Researcher: A proline set within a helix is the most distinctive residue of the site on this target, a DUF4248 domain-containing protein.

The target sequence is: MQENEVKKSAITINDYYAKLSKKEKSQILGYLITHYGFRYNTIQQKLTGKSDFNPRDLLVVKTVIKEDLWRSN

The starting nanobody is: QLQLVESGGGLVQAGGSLRLSCTASGSTDVEGWFRQGPGKEREFVASIDVSSGETYYVDSVKGRFTISRDNAKNTLYLQMNSLKSEDTAVYYCAADQEIGGEIEIHWGKGTRVTVSS

In silico complex, binder last:
Amino acid sequence: MQENEVKKSAITINDYYAKLSKKEKSQILGYLITHYGFRYNTIQQKLTGKSDFNPRDLLVVKTVIKEDLWRSN
Amino acid sequence: QLQLVESGGGLVQAGGSLRLSCTASGSTDVEGWFRQGPGKEREFVASIDVSSGETYYVDSVKGRFTISRDNAKNTLYLQMNSLKSEDTAVYYCAADQEIGGEIEIHWGKGTRVTVSS
């Protein structure tokens, strides 16, 4: 049950990221690395669906997206 | 709808302590604290996985702030020690609830913390 709900949230994030332009992808990646200490390869794999989000990372990434924090830095 | 109710903010002198509380009206998967200082964007402070108890902190608060949870009371805490003027902000409780297909996060109204020198 919880695994399926985590996968649903991750799919939504992956879809959001996929719709971003190349410039926008660089911006959100830079924001996450700079403000939350993600390593580039790790967060890129999660955003592209090649690895799973843990629940902690879900909160951070969902917040950054929902609040458009990466666009207004 | 999930509701988050915060309390515990106030005015405190540098070096002092405050404990923030946030009570949730329903089940959550991950809970955390964000803050927004004067002229700054909202930033992550700390989070806790409700089921595992795993915690994460932004580097600037490590060793000074402690996030914890009382599962019986459905209440999240942030113990803030050794407060500095740069900790002055509105602190927001946040929660992820795995019930929808949209990108959603739930917020409290915020509680103001002012650290005077």

Modeller: The structures and outcomes here are all computed predictions, not measurements. Numbering runs sequentially along each chain, without an antibody scheme. Each candidate is made from, and compared with, the best design so far, the incumbent.

Researcher: Evaluate D96E, in the binder's CDR3 loop: better, worse or equivalent?

Modeller: Predicted to be worse. The mutation lengthens an acidic side chain, but neither design has a reliable placement on the target, so contacts cannot say why.

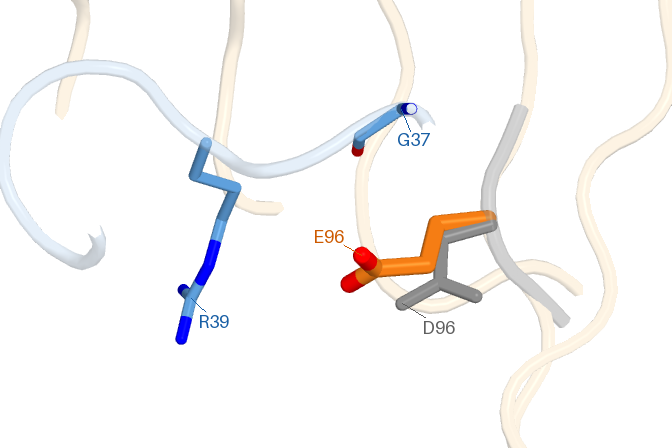
D96E near target Gly37 and Arg39, with the old binder laid onto the new pose, the old side chain gray, the new orange and target residues blue. These views use one predicted model apiece and draw its polar contacts as dashes; the text goes by what most predictions agree on, which may be fewer bonds.

Researcher: True or false: I105F, also in CDR3, binds less tightly than the incumbent.

Modeller: True, as modelled. An aromatic ring replaces a branched side chain, and the binding position remains too uncertain to interpret. The starting design stays.

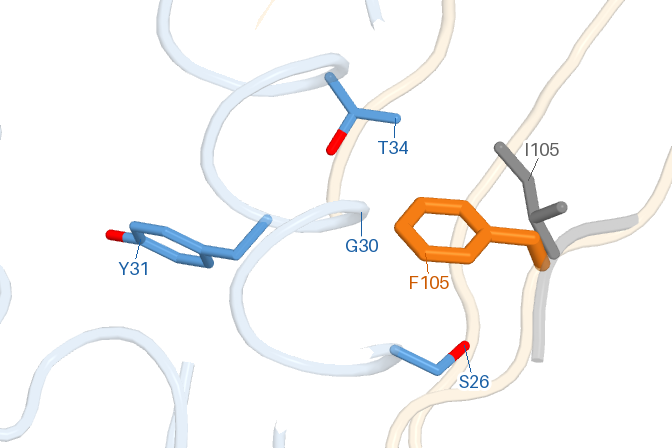
I105F near target Tyr31 and Thr34, with the old binder laid onto the new pose.

Researcher: Would Y56R/E102V make the binder better?

Modeller: Probably, yes, and a well-defined complex now emerges. Binder Arg56, just past CDR2, forms a salt bridge with target Asp57, hydrogen bonds to the backbone of target Tyr36, and lies against target Phe38 and Arg56. In CDR3, Val102 hydrogen bonds through its backbone to target Lys62. Arginine plausibly suits that acidic neighbour, though this candidate cannot separate the two mutations. Both carry forward.

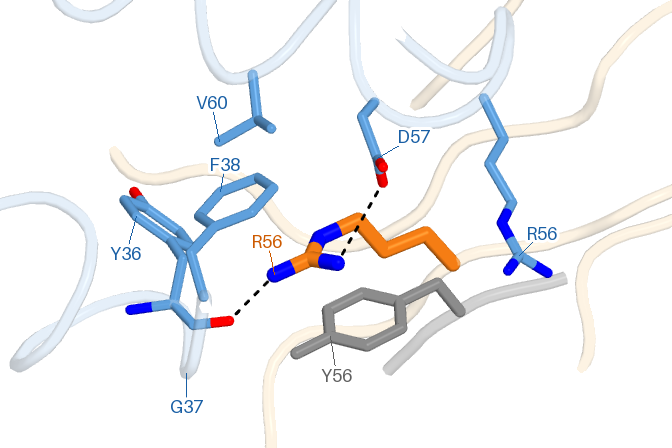
Y56R among target Tyr36, Phe38, Arg56 and Asp57.

Researcher: True or false: D49N/A95G would cost some binding.

Modeller: True, a large loss is predicted. In the incumbent, CDR2's Asp49 rests on target Pro55, and CDR3's Ala95 grazes target Leu59. The candidate has no dependable pose. Glycine may loosen the base of the loop, but the lost charge could also matter.

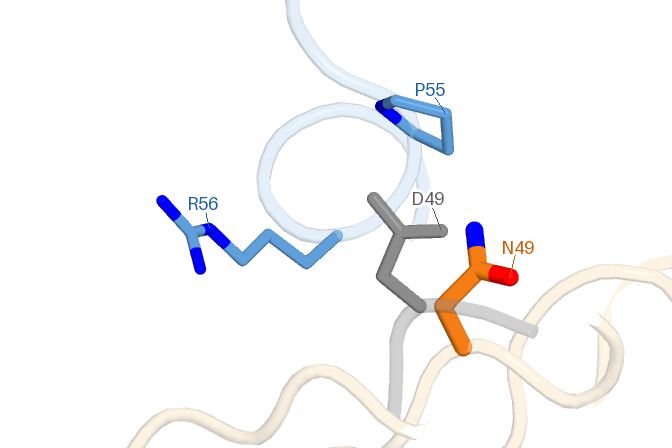
D49N beside target Pro55 and Arg56.

Researcher: If you tried I103K, what would you anticipate?

Modeller: A steep predicted decline. Binder Ile103 pairs its backbone with target Ile11 and nestles among target Thr12, Ile13, Tyr16, Ile65 and Lys66. With lysine the placement becomes uncertain, probably because a charge is costly in such a largely nonpolar pocket.

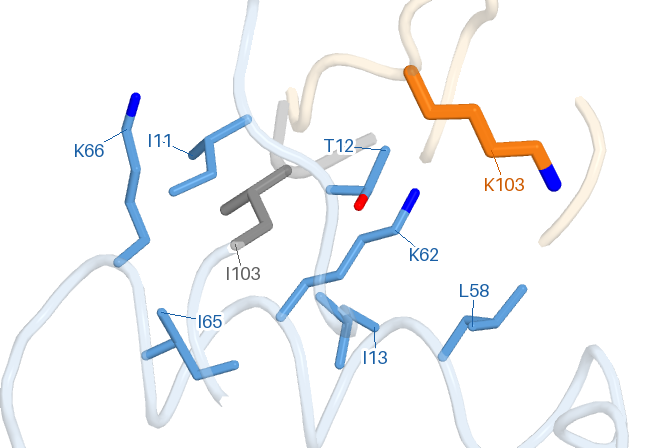
I103K laid onto the earlier pose, among target Ile11, Ile13, Ile65 and Lys66.

Researcher: Evaluate E31V/S47I: better, worse or equivalent?

Modeller: Worse in the predictions, with no clear pose. Binder Glu31 only brushes target Leu59, while Ser47, at the edge of CDR2, leans on that leucine and hydrogen bonds to the backbone of target Arg56. Isoleucine lacks the hydroxyl for that bond, which may contribute.

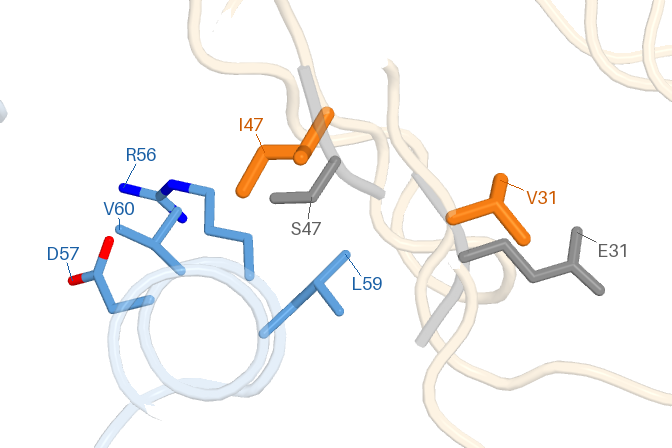
S47I and E31V near target Arg56, Asp57 and Leu59.

Researcher: True or false: G100Q/E104P binds less tightly than the incumbent.

Modeller: True, it is expected to bind far less tightly, and its placement is unreliable. Binder Gly100 has no lasting contact and Glu104 scarcely reaches target Lys62, so lost contacts explain little. Removing glycine and adding proline may distort CDR3.

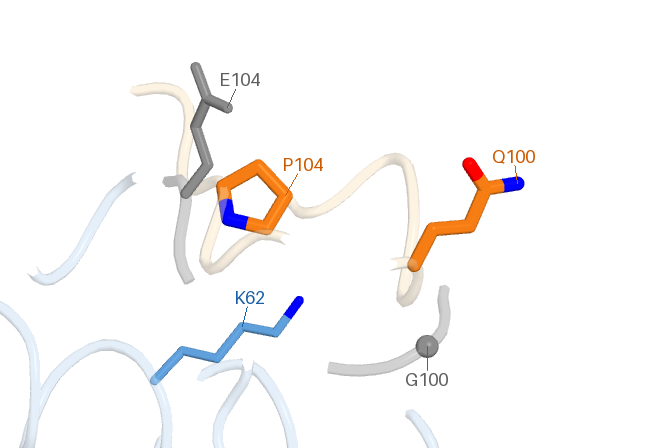
E104P and G100Q with target Lys62.

Researcher: Would E31D make the binder better?

Modeller: Probably not; it looks worse. This CDR1 mutation keeps the charge and shortens the side chain, yet the pose becomes doubtful. The glutamate's marginal contact with target Leu59 does not explain that.

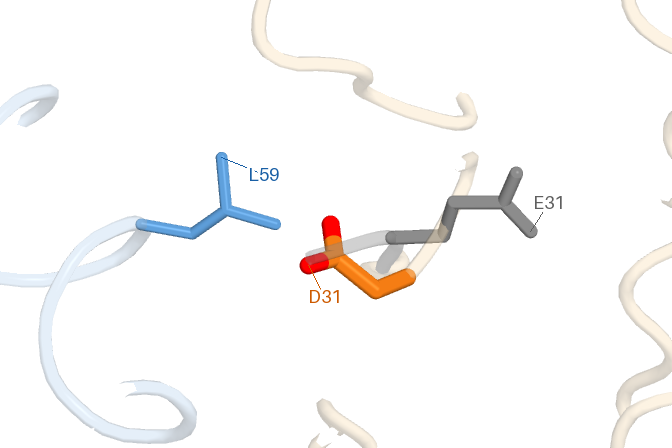
E31D laid onto the earlier pose, beside target Leu59.

Researcher: True or false: V30Y/V102Y would cost some binding.

Modeller: True, predicted binding falls. Binder Val30 fits against target Pro55 and Leu59, and binder Val102 makes its backbone bond to target Lys62. With two tyrosines, no convincing arrangement remains. Either ring might be too bulky.

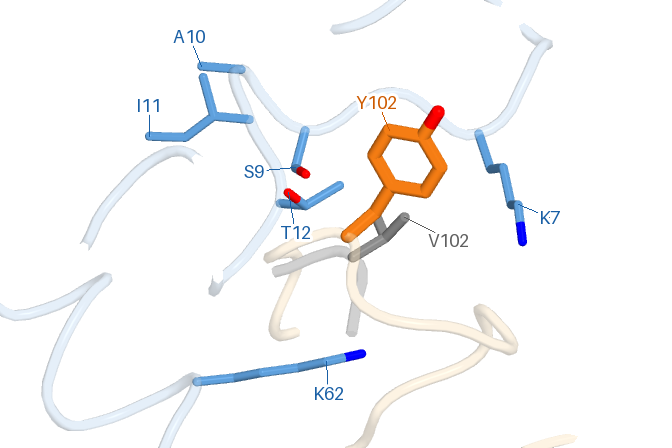
V102Y near target Lys7, Ala10, Thr12 and Lys62.

Researcher: What would you anticipate from I99L?

Modeller: A large predicted improvement. Ile99 in CDR3 has no consistent contact, whereas leucine settles against target Pro55. Branching farther from the backbone apparently suits that ring. Elsewhere, binder Glu54 gains a hydrogen bond to target Asn54, while binder Ile103 loses contact with target Tyr16. This becomes the incumbent.

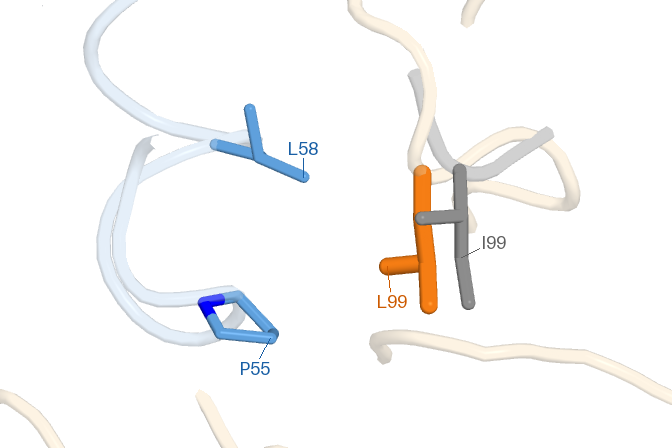
I99L beside target Pro55 and Leu58.

Researcher: Evaluate V102T: better, worse or equivalent?

Modeller: Computed to be worse. Both residues touch target Ala10 and make the backbone bond to target Lys62. Binder Ile103 regains target Tyr16, but binder Asp96 loses target Leu59. Exchanging a methyl for a hydroxyl may make a poorer partner for alanine.

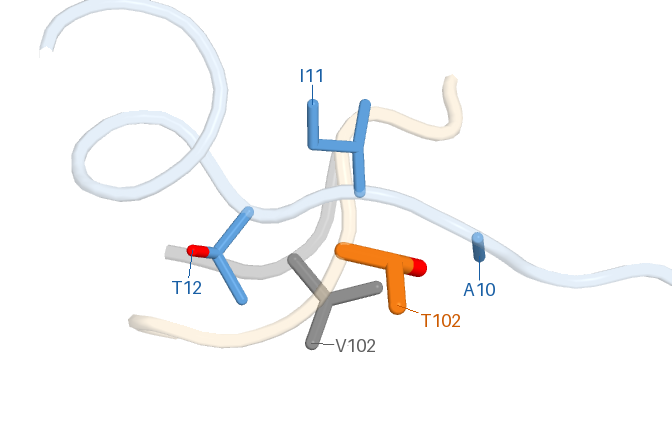
V102T beside target Ala10, Ile11 and Thr12.

Researcher: True or false: G101E/E104Y binds less tightly than the incumbent.

Modeller: True, by a wide predicted margin, despite added contacts. Binder Glu101 keeps glycine's backbone bond with target Ile13, touches target Ile13 and Phe53, and hydrogen bonds to target Asn14. Binder position 104 trades a faint contact with target Lys62 for packing against target Val6 and Lys7. However, the new glutamate lies near target Asp52, and repulsion may outweigh those additions.

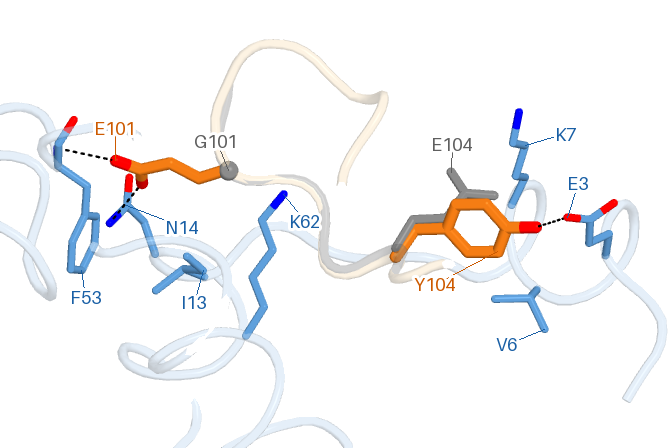
G101E and E104Y with target Val6, Lys7, Ile13, Asn14 and Phe53.

Researcher: Would G100R/I105A make the binder better?

Modeller: Probably not; it looks far worse and cannot be placed reliably. Binder Ile105 covers target Leu59, Lys62 and Thr63, a surface alanine would struggle to span. Binder Gly100 has no stable contact, but replacing it could also strain the loop.

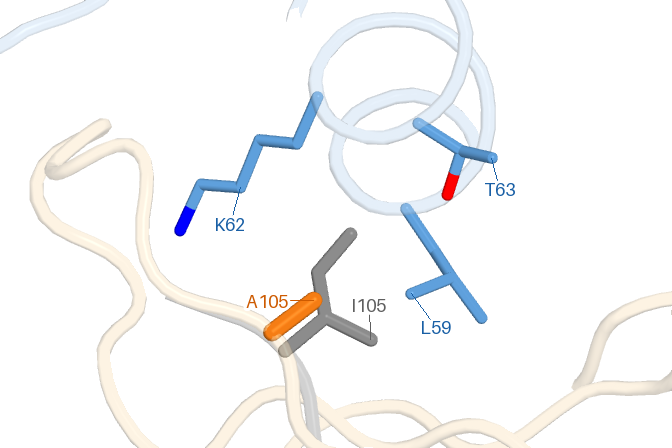
I105A facing target Leu59, Lys62 and Thr63.

Researcher: True or false: G32L would cost some binding.

Modeller: True, the modelled loss is large. Binder Gly32, just after CDR1, skims target Leu59, and with leucine the pose is uncertain. The absence of a side chain probably leaves room for the target helix.

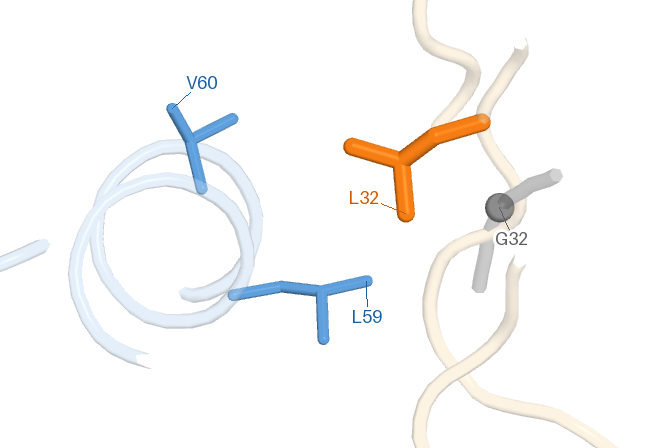
G32L beside target Leu59 and Val60.

Researcher: If you tried D49A/E104I, what would you anticipate?

Modeller: An improvement in predicted binding. Binder Ala49 keeps aspartate's contact with target Pro55. Binder Ile104 meets target Ala10, whereas glutamate hardly reaches target Lys62. Binder Ile105 loses target Leu59. Nonpolar side chains plausibly suit proline and alanine better than acids do, though neither mutation can take the credit alone. Both carry forward.

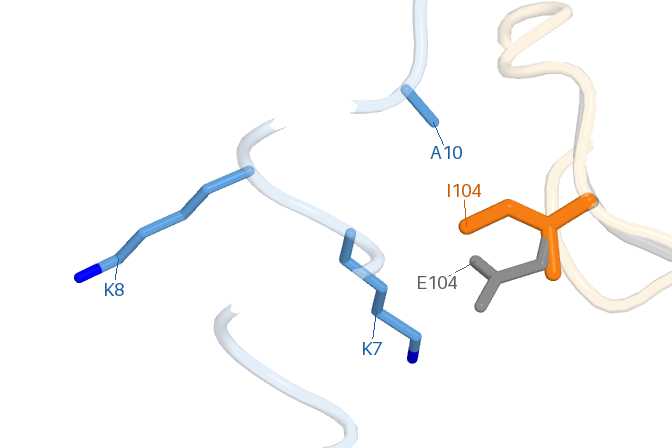
E104I near target Lys7, Lys8 and Ala10.

Researcher: Evaluate R56L/I103N: better, worse or equivalent?

Modeller: Predicted to be far worse, with no trustworthy pose. Leucine cannot reproduce arginine's salt bridge to target Asp57 or its hydrogen bond to target Tyr36. Asparagine would put a polar amide among target Ile11, Ile13 and Ile65. Either could be damaging.

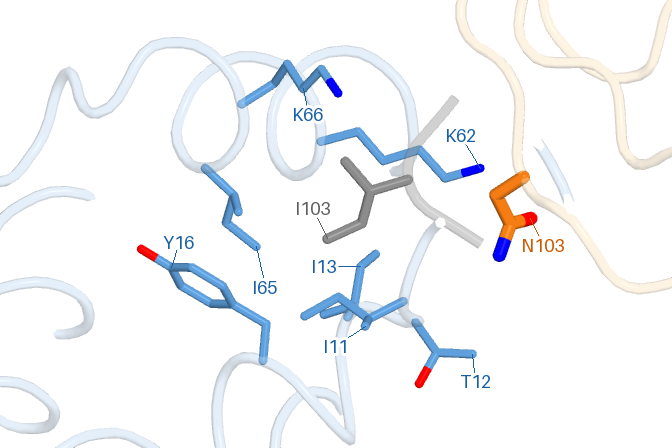
I103N laid onto the earlier pose, among target Ile11, Ile13, Tyr16 and Ile65.

Researcher: True or false: R56Y, restoring the starting residue, binds less tightly than the incumbent.

Modeller: True, far less tightly in the predictions. Tyrosine still touches target Arg56 but loses the links to target Tyr36, Phe38 and Asp57. The salt bridge from binder Arg42 to target Glu67 also goes, although binder Ile105 regains target Leu59. This single mutation isolates arginine's value, which probably lies in its charge and hydrogen bonding.

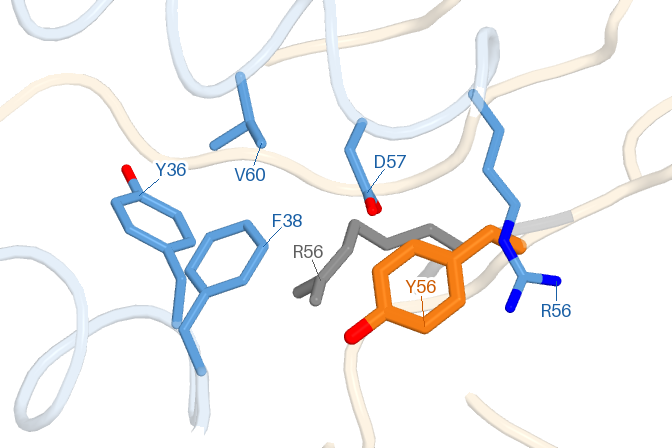
R56Y among target Tyr36, Phe38, Arg56 and Asp57.

Researcher: Would A49S/V102R make the binder better?

Modeller: Probably not; it looks much worse. Binder Ser49 retains only a trace of alanine's contact with target Pro55, while Arg102 keeps valine's contacts with target Ala10 and Lys62. Farther away, binder Glu41 and Arg42 lose target Leu69 and Glu67, respectively. Added polarity at two nonpolar contacts may shift the interface.

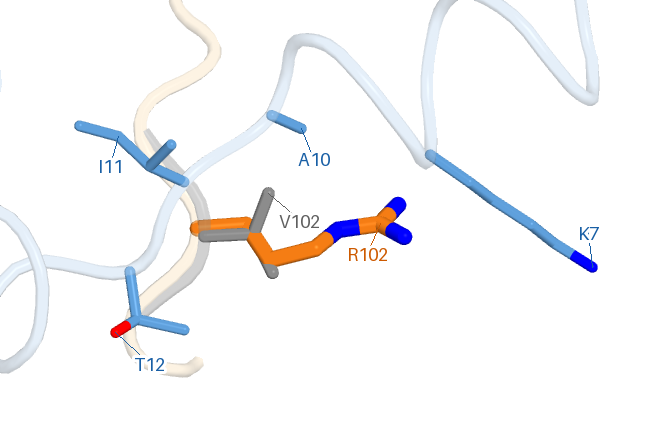
V102R near target Lys7, Ala10 and Thr12.

Researcher: True or false: E98G/I104E would cost some binding.

Modeller: True, a loss is expected. Binder Glu98 bonds through its backbone to target Lys62, but glycine holds no contact, and neighbouring Leu99 leaves target Pro55. Binder position 104 gives up target Ala10 and merely grazes target Lys62. A looser loop and poorer nonpolar packing may both contribute.

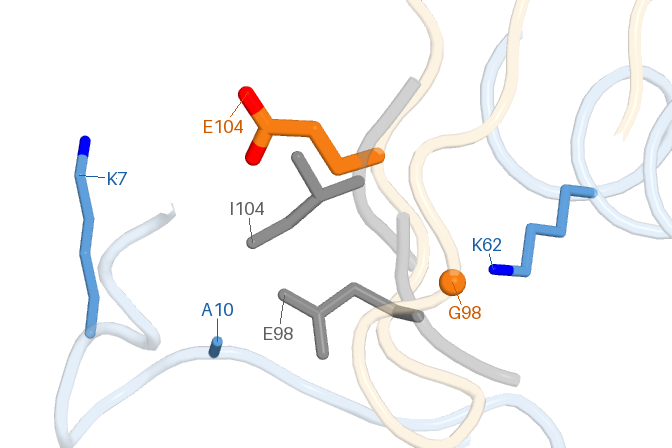
I104E and E98G with target Lys7, Ala10 and Lys62.

Researcher: Which design is best overall?

Modeller: The one carrying D49A/Y56R/I99L/E102V/E104I. It is predicted to bind far better than the start, with a confidently modelled interface.

Its sequence is: QLQLVESGGGLVQAGGSLRLSCTASGSTDVEGWFRQGPGKEREFVASIAVSSGETRYVDSVKGRFTISRDNAKNTLYLQMNSLKSEDTAVYYCAADQELGGVIIIHWGKGTRVTVSS

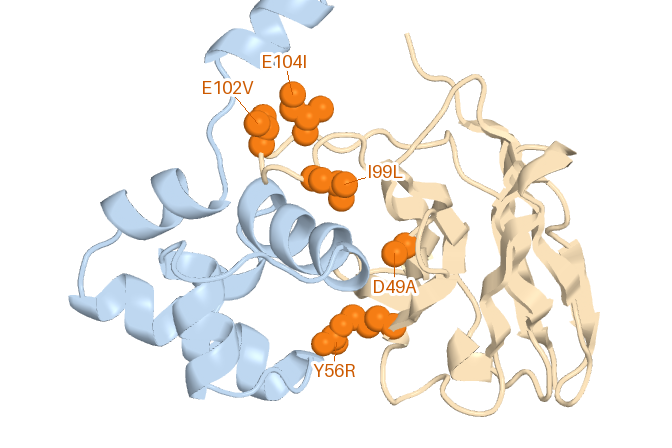
The final complex, with the target pale blue, the binder pale orange and side chains that differ from the start as orange spheres.

Researcher: What does this target want from a binder?

Modeller: The predictions favor arginine at binder position 56, facing target Asp57 and the backbone of Tyr36, and leucine at 99 against target Pro55. They favor isoleucine at 103 in the pocket formed by target Ile11, Ile13 and Ile65, with the backbones of binder Gly101 and Ile103 bonded to target Ile13 and Ile11.

Around those anchors, they favor modest nonpolar side chains on the binder: Val102 and Ile104 beside target Ala10, Val30 and Ala49 beside target Pro55, and Ile105 against target Lys62 and Thr63. Much of that evidence comes from paired mutations, so it is less certain. Binder framework residues Phe34, Phe44 and Trp107 add aromatic packing, and Arg42 pairs with target Glu67, though no candidate varies them.

The predictions argue against bulk at binder position 32, charge or polarity at 102 and 103, and giving up the arginine at 56. More tentatively, they favor keeping the CDR3 glycines and avoiding an acid near target Asp52.